# Mutating an antibody Fv against the heme-degrading monooxygenase HmoA

Target, HmoA from Streptosporangiales: MIARVWRATAAHPGQYRRVFEEEVLHDLQEVPGFRGAYLLADGPELVTLTLFDSMAAVRRFAGDGYEHEHVTPAARATLLRSDPAVRHYEVLAQADGPGG

Starting Fv: VH: EVQLVQSGAEVKKPGASVKVSCKASGYFYFDDVSHWVRQAPGQGLEWIGGIILYNGETIYRRKFQGRVTMTADTSTSTVYMELSSLRSEDTAVYYCARVKWNALHYWGQGTLVTVSS VL: DVQVTQSPSSLSASVGDRVTITCRSSQSYLDSDGDTGLSWYLHKPGKAPQLLIYEASLRASGVPDRFSGSGSGTDFTLTISSLQPEDFATYYCMQKKRRQQTFGQGTKVEIK

Modelled complex:
Amino acid sequence: MIARVWRATAAHPGQYRRVFEEEVLHDLQEVPGFRGAYLLADGPELVTLTLFDSMAAVRRFAGDGYEHEHVTPAARATLLRSDPAVRHYEVLAQADGPGG
Amino acid sequence: EVQLVQSGAEVKKPGASVKVSCKASGYFYFDDVSHWVRQAPGQGLEWIGGIILYNGETIYRRKFQGRVTMTADTSTSTVYMELSSLRSEDTAVYYCARVKWNALHYWGQGTLVTVSS
Amino acid sequence: DVQVTQSPSSLSASVGDRVTITCRSSQSYLDSDGDTGLSWYLHKPGKAPQLLIYEASLRASGVPDRFSGSGSGTDFTLTISSLQPEDFATYYCMQKKRRQQTFGQGTKVEIK
């Protein structure tokens, strides 16, 4: 399992959240091997955490340029800045919470 | 729904240039390359090249190096291919294509370019 | 440069026949995570090409299940399990290496 991590800064995180839900999540939900997504915030600081079965699944979503950010004009308009580099991590351990 | 709409048919003389446009609608930029493919009469599909949308970098098939120029205007979601020094063998239908699932999933309707004296 | 050769160049078949088309790459290519960049396309005169199979074996959305792909390394196969009248077309494989694409020469499938 692969965790894809992207970082950005937005003056109004709710504006980016709307774009993420409308544009990014729609495409993600169609990707074979997609496992889950989280949009995280600490004030203006944003992190997207997306989980995939494999790097093949990441490439289905992000293409050959998977290490570079893919920011639509609508998303760019909501951001002050973003990390052009996307980091990918192998998930070495995981656990589900109770009741879930 | 993603749609690719190309500019209309062109008739050109040998030695001229042609510029074909491809506008995406309903498009979301998750793939990083826009491609161009052609088919001459009686021939197979031939990849011409592609343009990386986030930085404008181009990758051309060697056969077309020096005669083809691809550009993108991300503000209008439009990609252009210009082919110069046209010859009769450049008569073909030219397609733009965009990637989904790491393959050429979206195709324009095609643009017929006829090169004749 | 990768060279891609399809076999046969053409064939004739009847409705209901099983059709097999092969694609051979001049060199084995795997991307950074071990995936093949091989895809299959259908092309009819006057229409845009249509993606059938990606990553050698995965069917694109809306493609009937009579189409299947297999293979790895340098040898790949497209199979049509029961040929239909709408399946007469020219079929192309395409090998991707990094951002470069190479089409096979095509296989014309004619319905008897």

Antibody residues carry the prefix H: (heavy) or L: (light), and unprefixed residues belong to the target. Numbering is sequential along each chain.

The site combined a helix bearing acidic Glu23, Asp27 and Glu30, another bearing basic Arg59 and Arg60, and a loop from Gly63 to Thr72. Initially, the heavy chain touched Glu30, Phe61, His68, His70 and nearby residues, while the light chain formed salt bridges with Arg59, Arg60 and Asp64.

All structures and effects described here were predicted computationally, not measured. Each mutant was compared with the template, the best design up to that point.

## H:W101F

Predicted binding was essentially unchanged by H:W101F. In CDR-H3, H:Trp101 had rested against Glu30, Val31 and Arg60. Phenylalanine kept these contacts and added Pro32, suggesting that a smaller ring sufficed. The starting Fv remained the template.

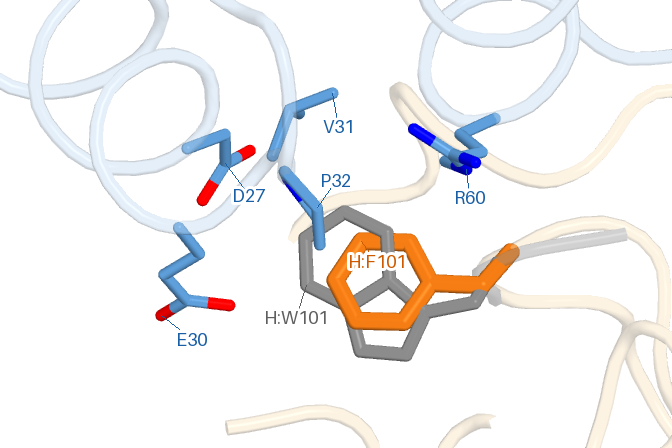
H:W101F, with the old side chain gray, the new one orange, and target residues including Glu30, Val31 and Arg60 blue. The close-ups each come from a single predicted structure, whose polar contacts are dashed; the text goes by what most predictions agree on, which may be fewer bonds.

## H:F30L

Computed binding went up with H:F30L. In CDR-H1, H:Phe30 had leaned on Phe61, whereas leucine lay against Thr72, Pro73 and Arg76 and made a backbone hydrogen bond with Val71. Nearby, H:Tyr27 and H:Tyr29 gained hydrogen bonds to the acidic helix, so leucine may have let the whole loop settle better. This mutant became the template.

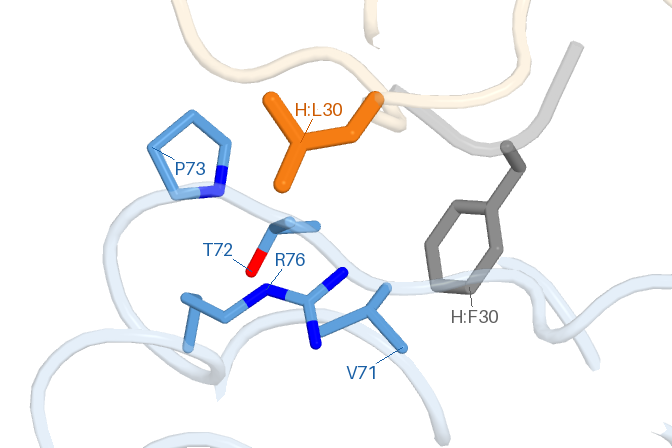
H:F30L near Val71, Pro73 and Arg76, with the old binder laid onto the new pose.

## H:Y29F

The H:Y29F mutant scored below the template. H:Tyr29 had hydrogen-bonded to Asp27 while touching His70, Val71 and Thr72. Phenylalanine reached Phe61 but lost the bond and the Val71 and Thr72 contacts, implying that the hydroxyl helped anchor the ring.

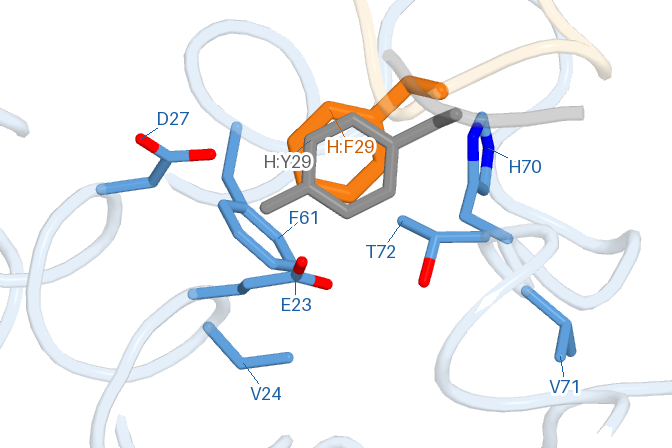
H:Y29F among Asp27, Phe61, His70 and Val71.

## H:D31Q

H:D31Q had a negative predicted effect. H:Asp31 had sat against His70 and hydrogen-bonded to it, while glutamine only grazed that residue. The longer, neutral side chain probably fitted this close polar contact poorly.

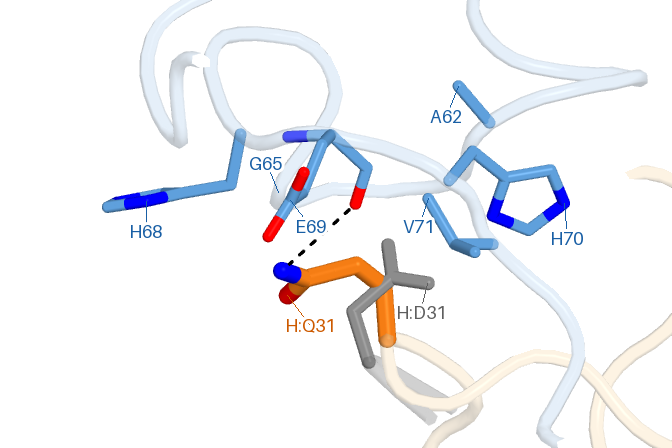
H:D31Q beside His68, Glu69 and His70.

## H:Y54T

With H:Y54T, computed binding went down sharply. In CDR-H2, H:Tyr54 had both packed against His68 and hydrogen-bonded to it. Threonine is probably too short to do the same, but the mutant could not be placed reliably on the target, leaving its contacts unknown.

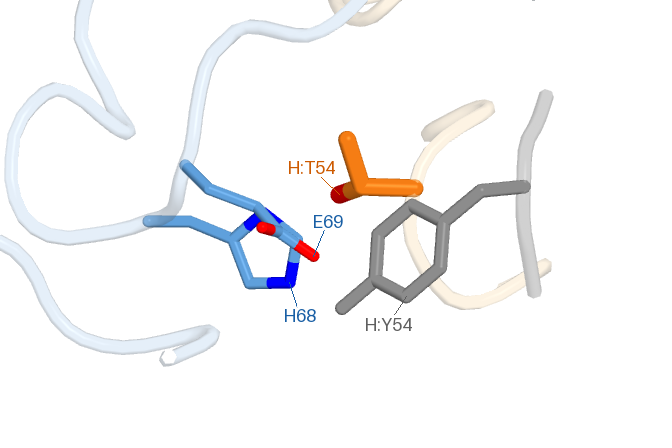
H:Y54T near His68 and Glu69, with the mutant laid onto the template's pose.

## H:N102I and L:E55W

Together, H:N102I and L:E55W greatly reduced predicted binding. H:Asn102 had hydrogen-bonded to Asp64, whereas isoleucine merely brushed Arg59. In CDR-L2, tryptophan still touched Arg60 but could not replace the salt bridge made by L:Glu55. Either lost polar contact could have contributed.

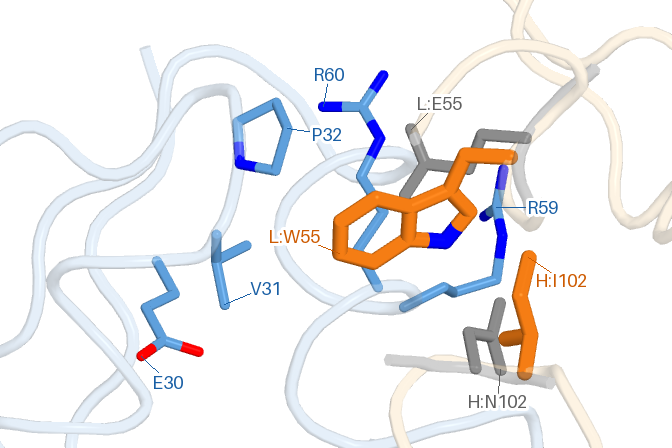
H:N102I and L:E55W near Arg59 and Arg60, with the old binder laid onto the new pose.

## H:L30I

The H:L30I mutant was expected to be a weaker binder. Isoleucine only skimmed Val71, Pro73 and Arg76, without leucine's backbone hydrogen bond, and light-chain salt bridges to Arg59 also disappeared. The two residues are the same size, so branching next to the backbone was the likely problem.

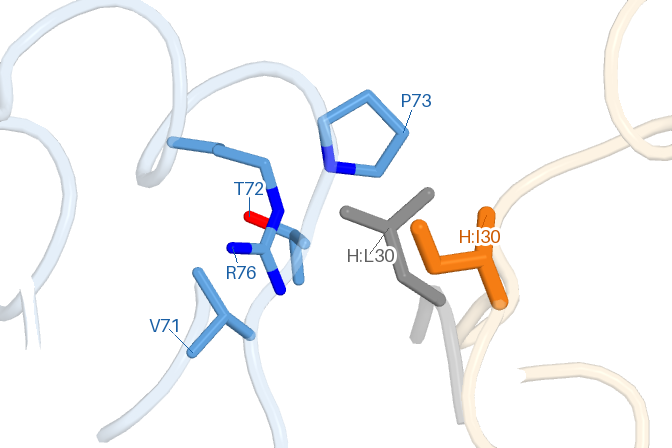
H:L30I beside Val71, Thr72, Pro73 and Arg76.

## H:N102D and L:E55W

Pairing H:N102D with L:E55W reduced predicted binding. Aspartate lay against Arg60 and lost asparagine's bond to Asp64, which would tend to repel it. Tryptophan spread across Glu30, Val31, Pro32 and Arg60, again at the cost of a salt bridge. The pose shifted, and H:Lys100 lost its bridge to Glu30. Neither mutation was tested alone, so their effects could not be separated.

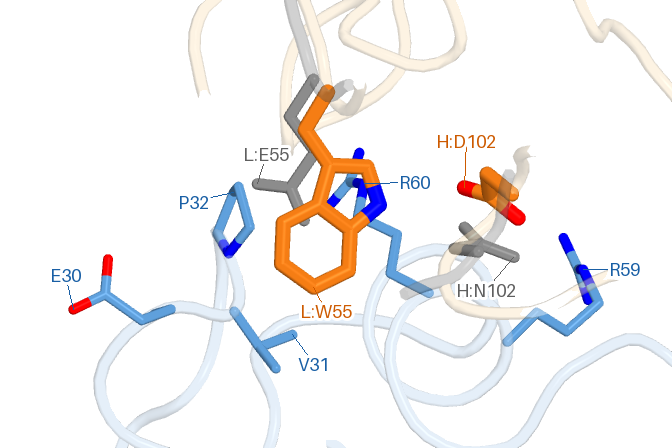
H:N102D and L:E55W near Glu30, Pro32 and Arg60, with the old binder laid onto the new pose.

## H:Y27R

H:Y27R greatly improved predicted binding. H:Tyr27 had hydrogen-bonded to Asp27 and the backbone of Glu23. Arginine formed a salt bridge with Asp27, hydrogen-bonded to His26 and lay along Glu23 and Thr72. A long, positive side chain plausibly suited this acidic helix, and the mutation was carried forward.

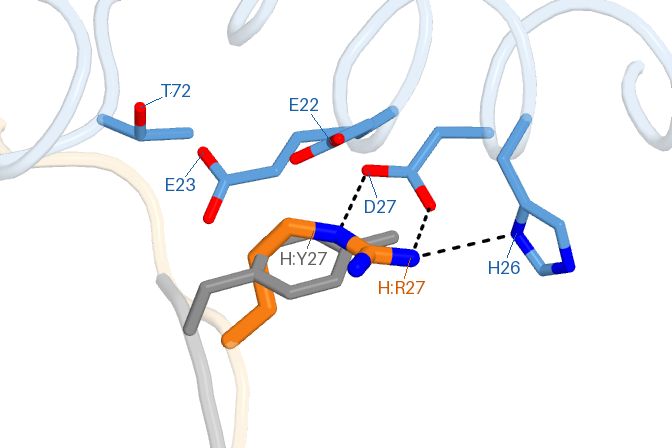
H:Y27R among Glu23, His26, Asp27 and Thr72.

## H:R27Y and H:D31N

The mutant combining H:R27Y and H:D31N scored far below the template. Tyrosine recovered its earlier hydrogen bonds but gave up the Asp27 salt bridge. H:Asn31 preserved aspartate's contacts with His70 and added a bond to the Glu69 backbone. Losing arginine was the likelier cause, although H:D31N was not tested separately.

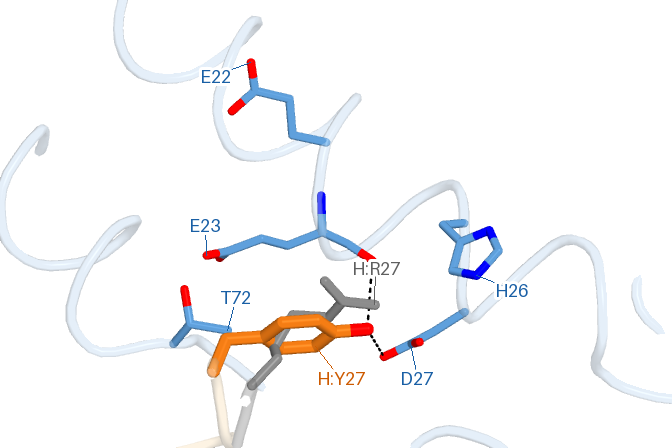
H:R27Y among Glu23, His26, Asp27 and Thr72.

## H:W101F with H:Arg27 and H:Leu30 present

On this template, H:W101F left computed binding about level. Phenylalanine kept tryptophan's packing with Glu30 and Arg60, traded Pro32 for Val31 and lost a backbone hydrogen bond with Arg60. Either ring seemed acceptable, and the template kept tryptophan.

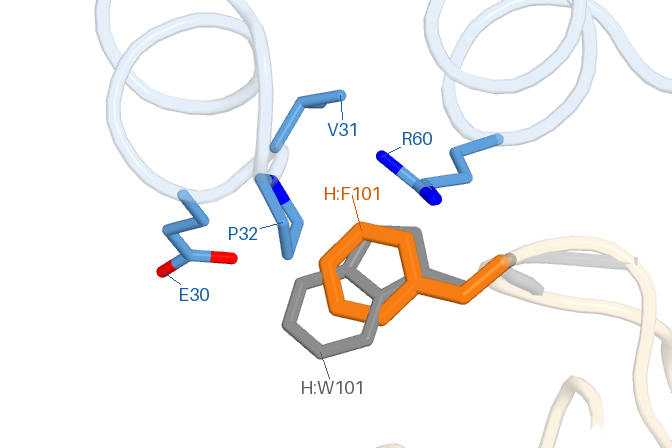
H:W101F beside Glu30, Val31, Pro32 and Arg60.

## L:D35P

The predicted effect of L:D35P was roughly neutral. In CDR-L1, L:Asp35 had formed a salt bridge with Arg59, while proline touched Ala56 instead. The bridge may have been worth little, or the new packing may have offset its loss. The mutation was not kept.

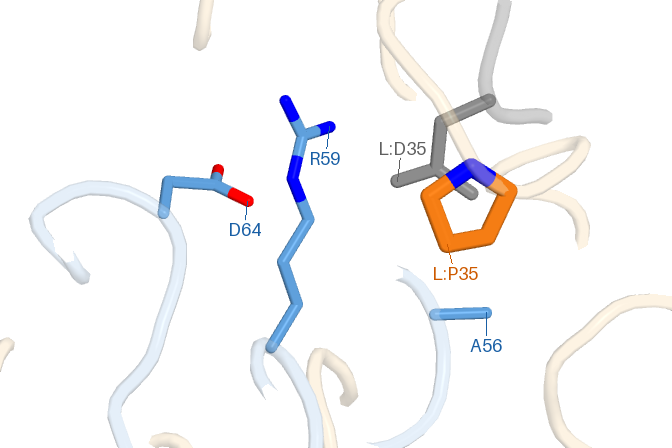
L:D35P near Ala56, Arg59 and Asp64.

## H:W101F and H:A103I

Computed binding went up when H:W101F was combined with H:A103I. Phenylalanine lay against Glu30 and Val31 and retained the backbone bond with Arg60, while H:Asn102 gained contact with Gly63 and a bond to the Asp64 backbone. Neither H:Ala103 nor H:Ile103 touched the target consistently. Since H:W101F alone had been neutral, isoleucine apparently helped indirectly, perhaps by shaping CDR-H3, either by itself or with phenylalanine. Both mutations entered the template.

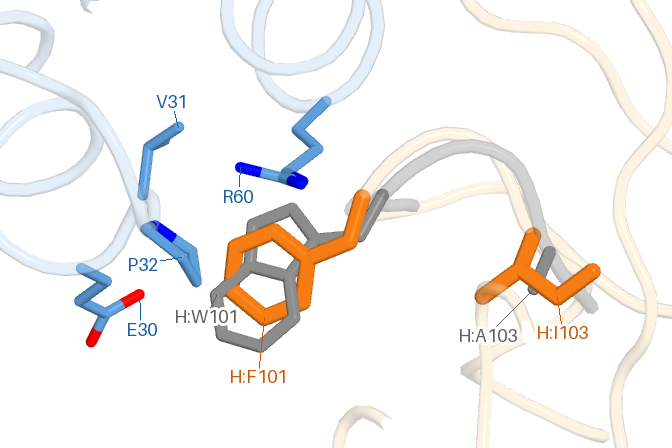
H:W101F and H:A103I, shown with Glu30, Val31, Pro32 and Arg60.

## H:Y29K

H:Y29K had a strongly negative predicted effect. Lysine touched Asp27 without forming a salt bridge, and tyrosine's hydrogen bond and contacts with His70, Val71 and Thr72 were gone. H:Leu30 also lost its backbone bond with Val71. A positive charge seemed no substitute for a ring spanning helix and loop.

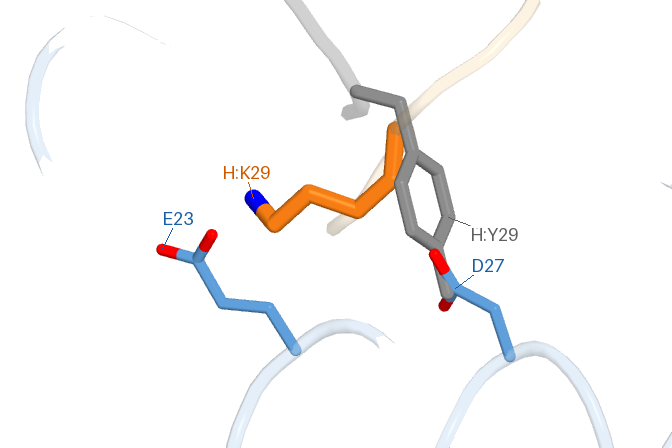
H:Y29K near Glu23 and Asp27, with the old binder laid onto the new pose.

## H:R27Y

On its own, H:R27Y sharply reduced predicted binding. Arginine had paired with Asp27 and touched Glu23 and Thr72, whereas tyrosine now made no lasting contact. This supported the inference that losing arginine had harmed the earlier double mutant.

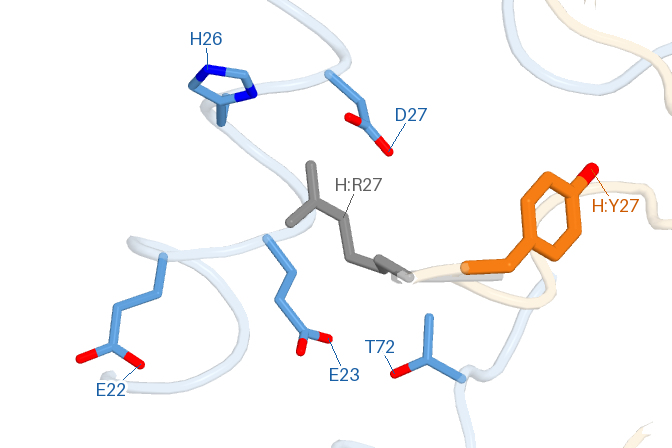
H:R27Y, shown with Glu23, His26, Asp27 and Thr72.

## The final design and what the target favors

The best design carried H:Y27R, H:F30L, H:W101F and H:A103I. It scored far above the starting Fv, and its interface was predicted with confidence.

Final Fv: VH: EVQLVQSGAEVKKPGASVKVSCKASGRFYLDDVSHWVRQAPGQGLEWIGGIILYNGETIYRRKFQGRVTMTADTSTSTVYMELSSLRSEDTAVYYCARVKFNILHYWGQGTLVTVSS VL: DVQVTQSPSSLSASVGDRVTITCRSSQSYLDSDGDTGLSWYLHKPGKAPQLLIYEASLRASGVPDRFSGSGSGTDFTLTISSLQPEDFATYYCMQKKRRQQTFGQGTKVEIK

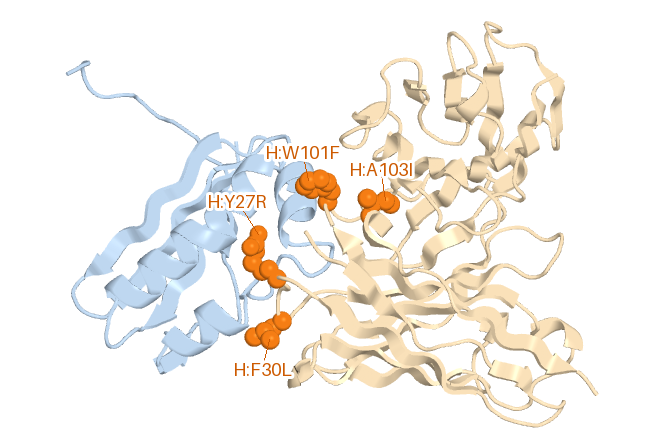
The final complex, with the target pale blue, the binder pale orange and the mutated side chains as orange spheres.

The predictions favored a CDR-H1 that joined the acidic helix to the His70 loop. That meant positive H:Arg27 and hydroxyl-bearing H:Tyr29 at Asp27, H:Leu30 against Pro73 and Arg76, and short, polar H:Asp31 at His70. They also favored the long aromatic reach of H:Tyr54 at His68. Either tested ring served at H:101, with phenylalanine alongside H:Ile103 scoring best. The best design also kept polar partners for the target's charges: H:Lys100 for Glu30, L:Glu55 for Arg60, and H:Asn102 and L:Lys96 for Asp64.

The predictions argued against tyrosine at H:27, phenylalanine or lysine at H:29, phenylalanine or isoleucine at H:30, glutamine at H:31 and threonine at H:54. They also disfavored giving up the polar contacts of H:Asn102 and L:Glu55 together, even in exchange for broader packing.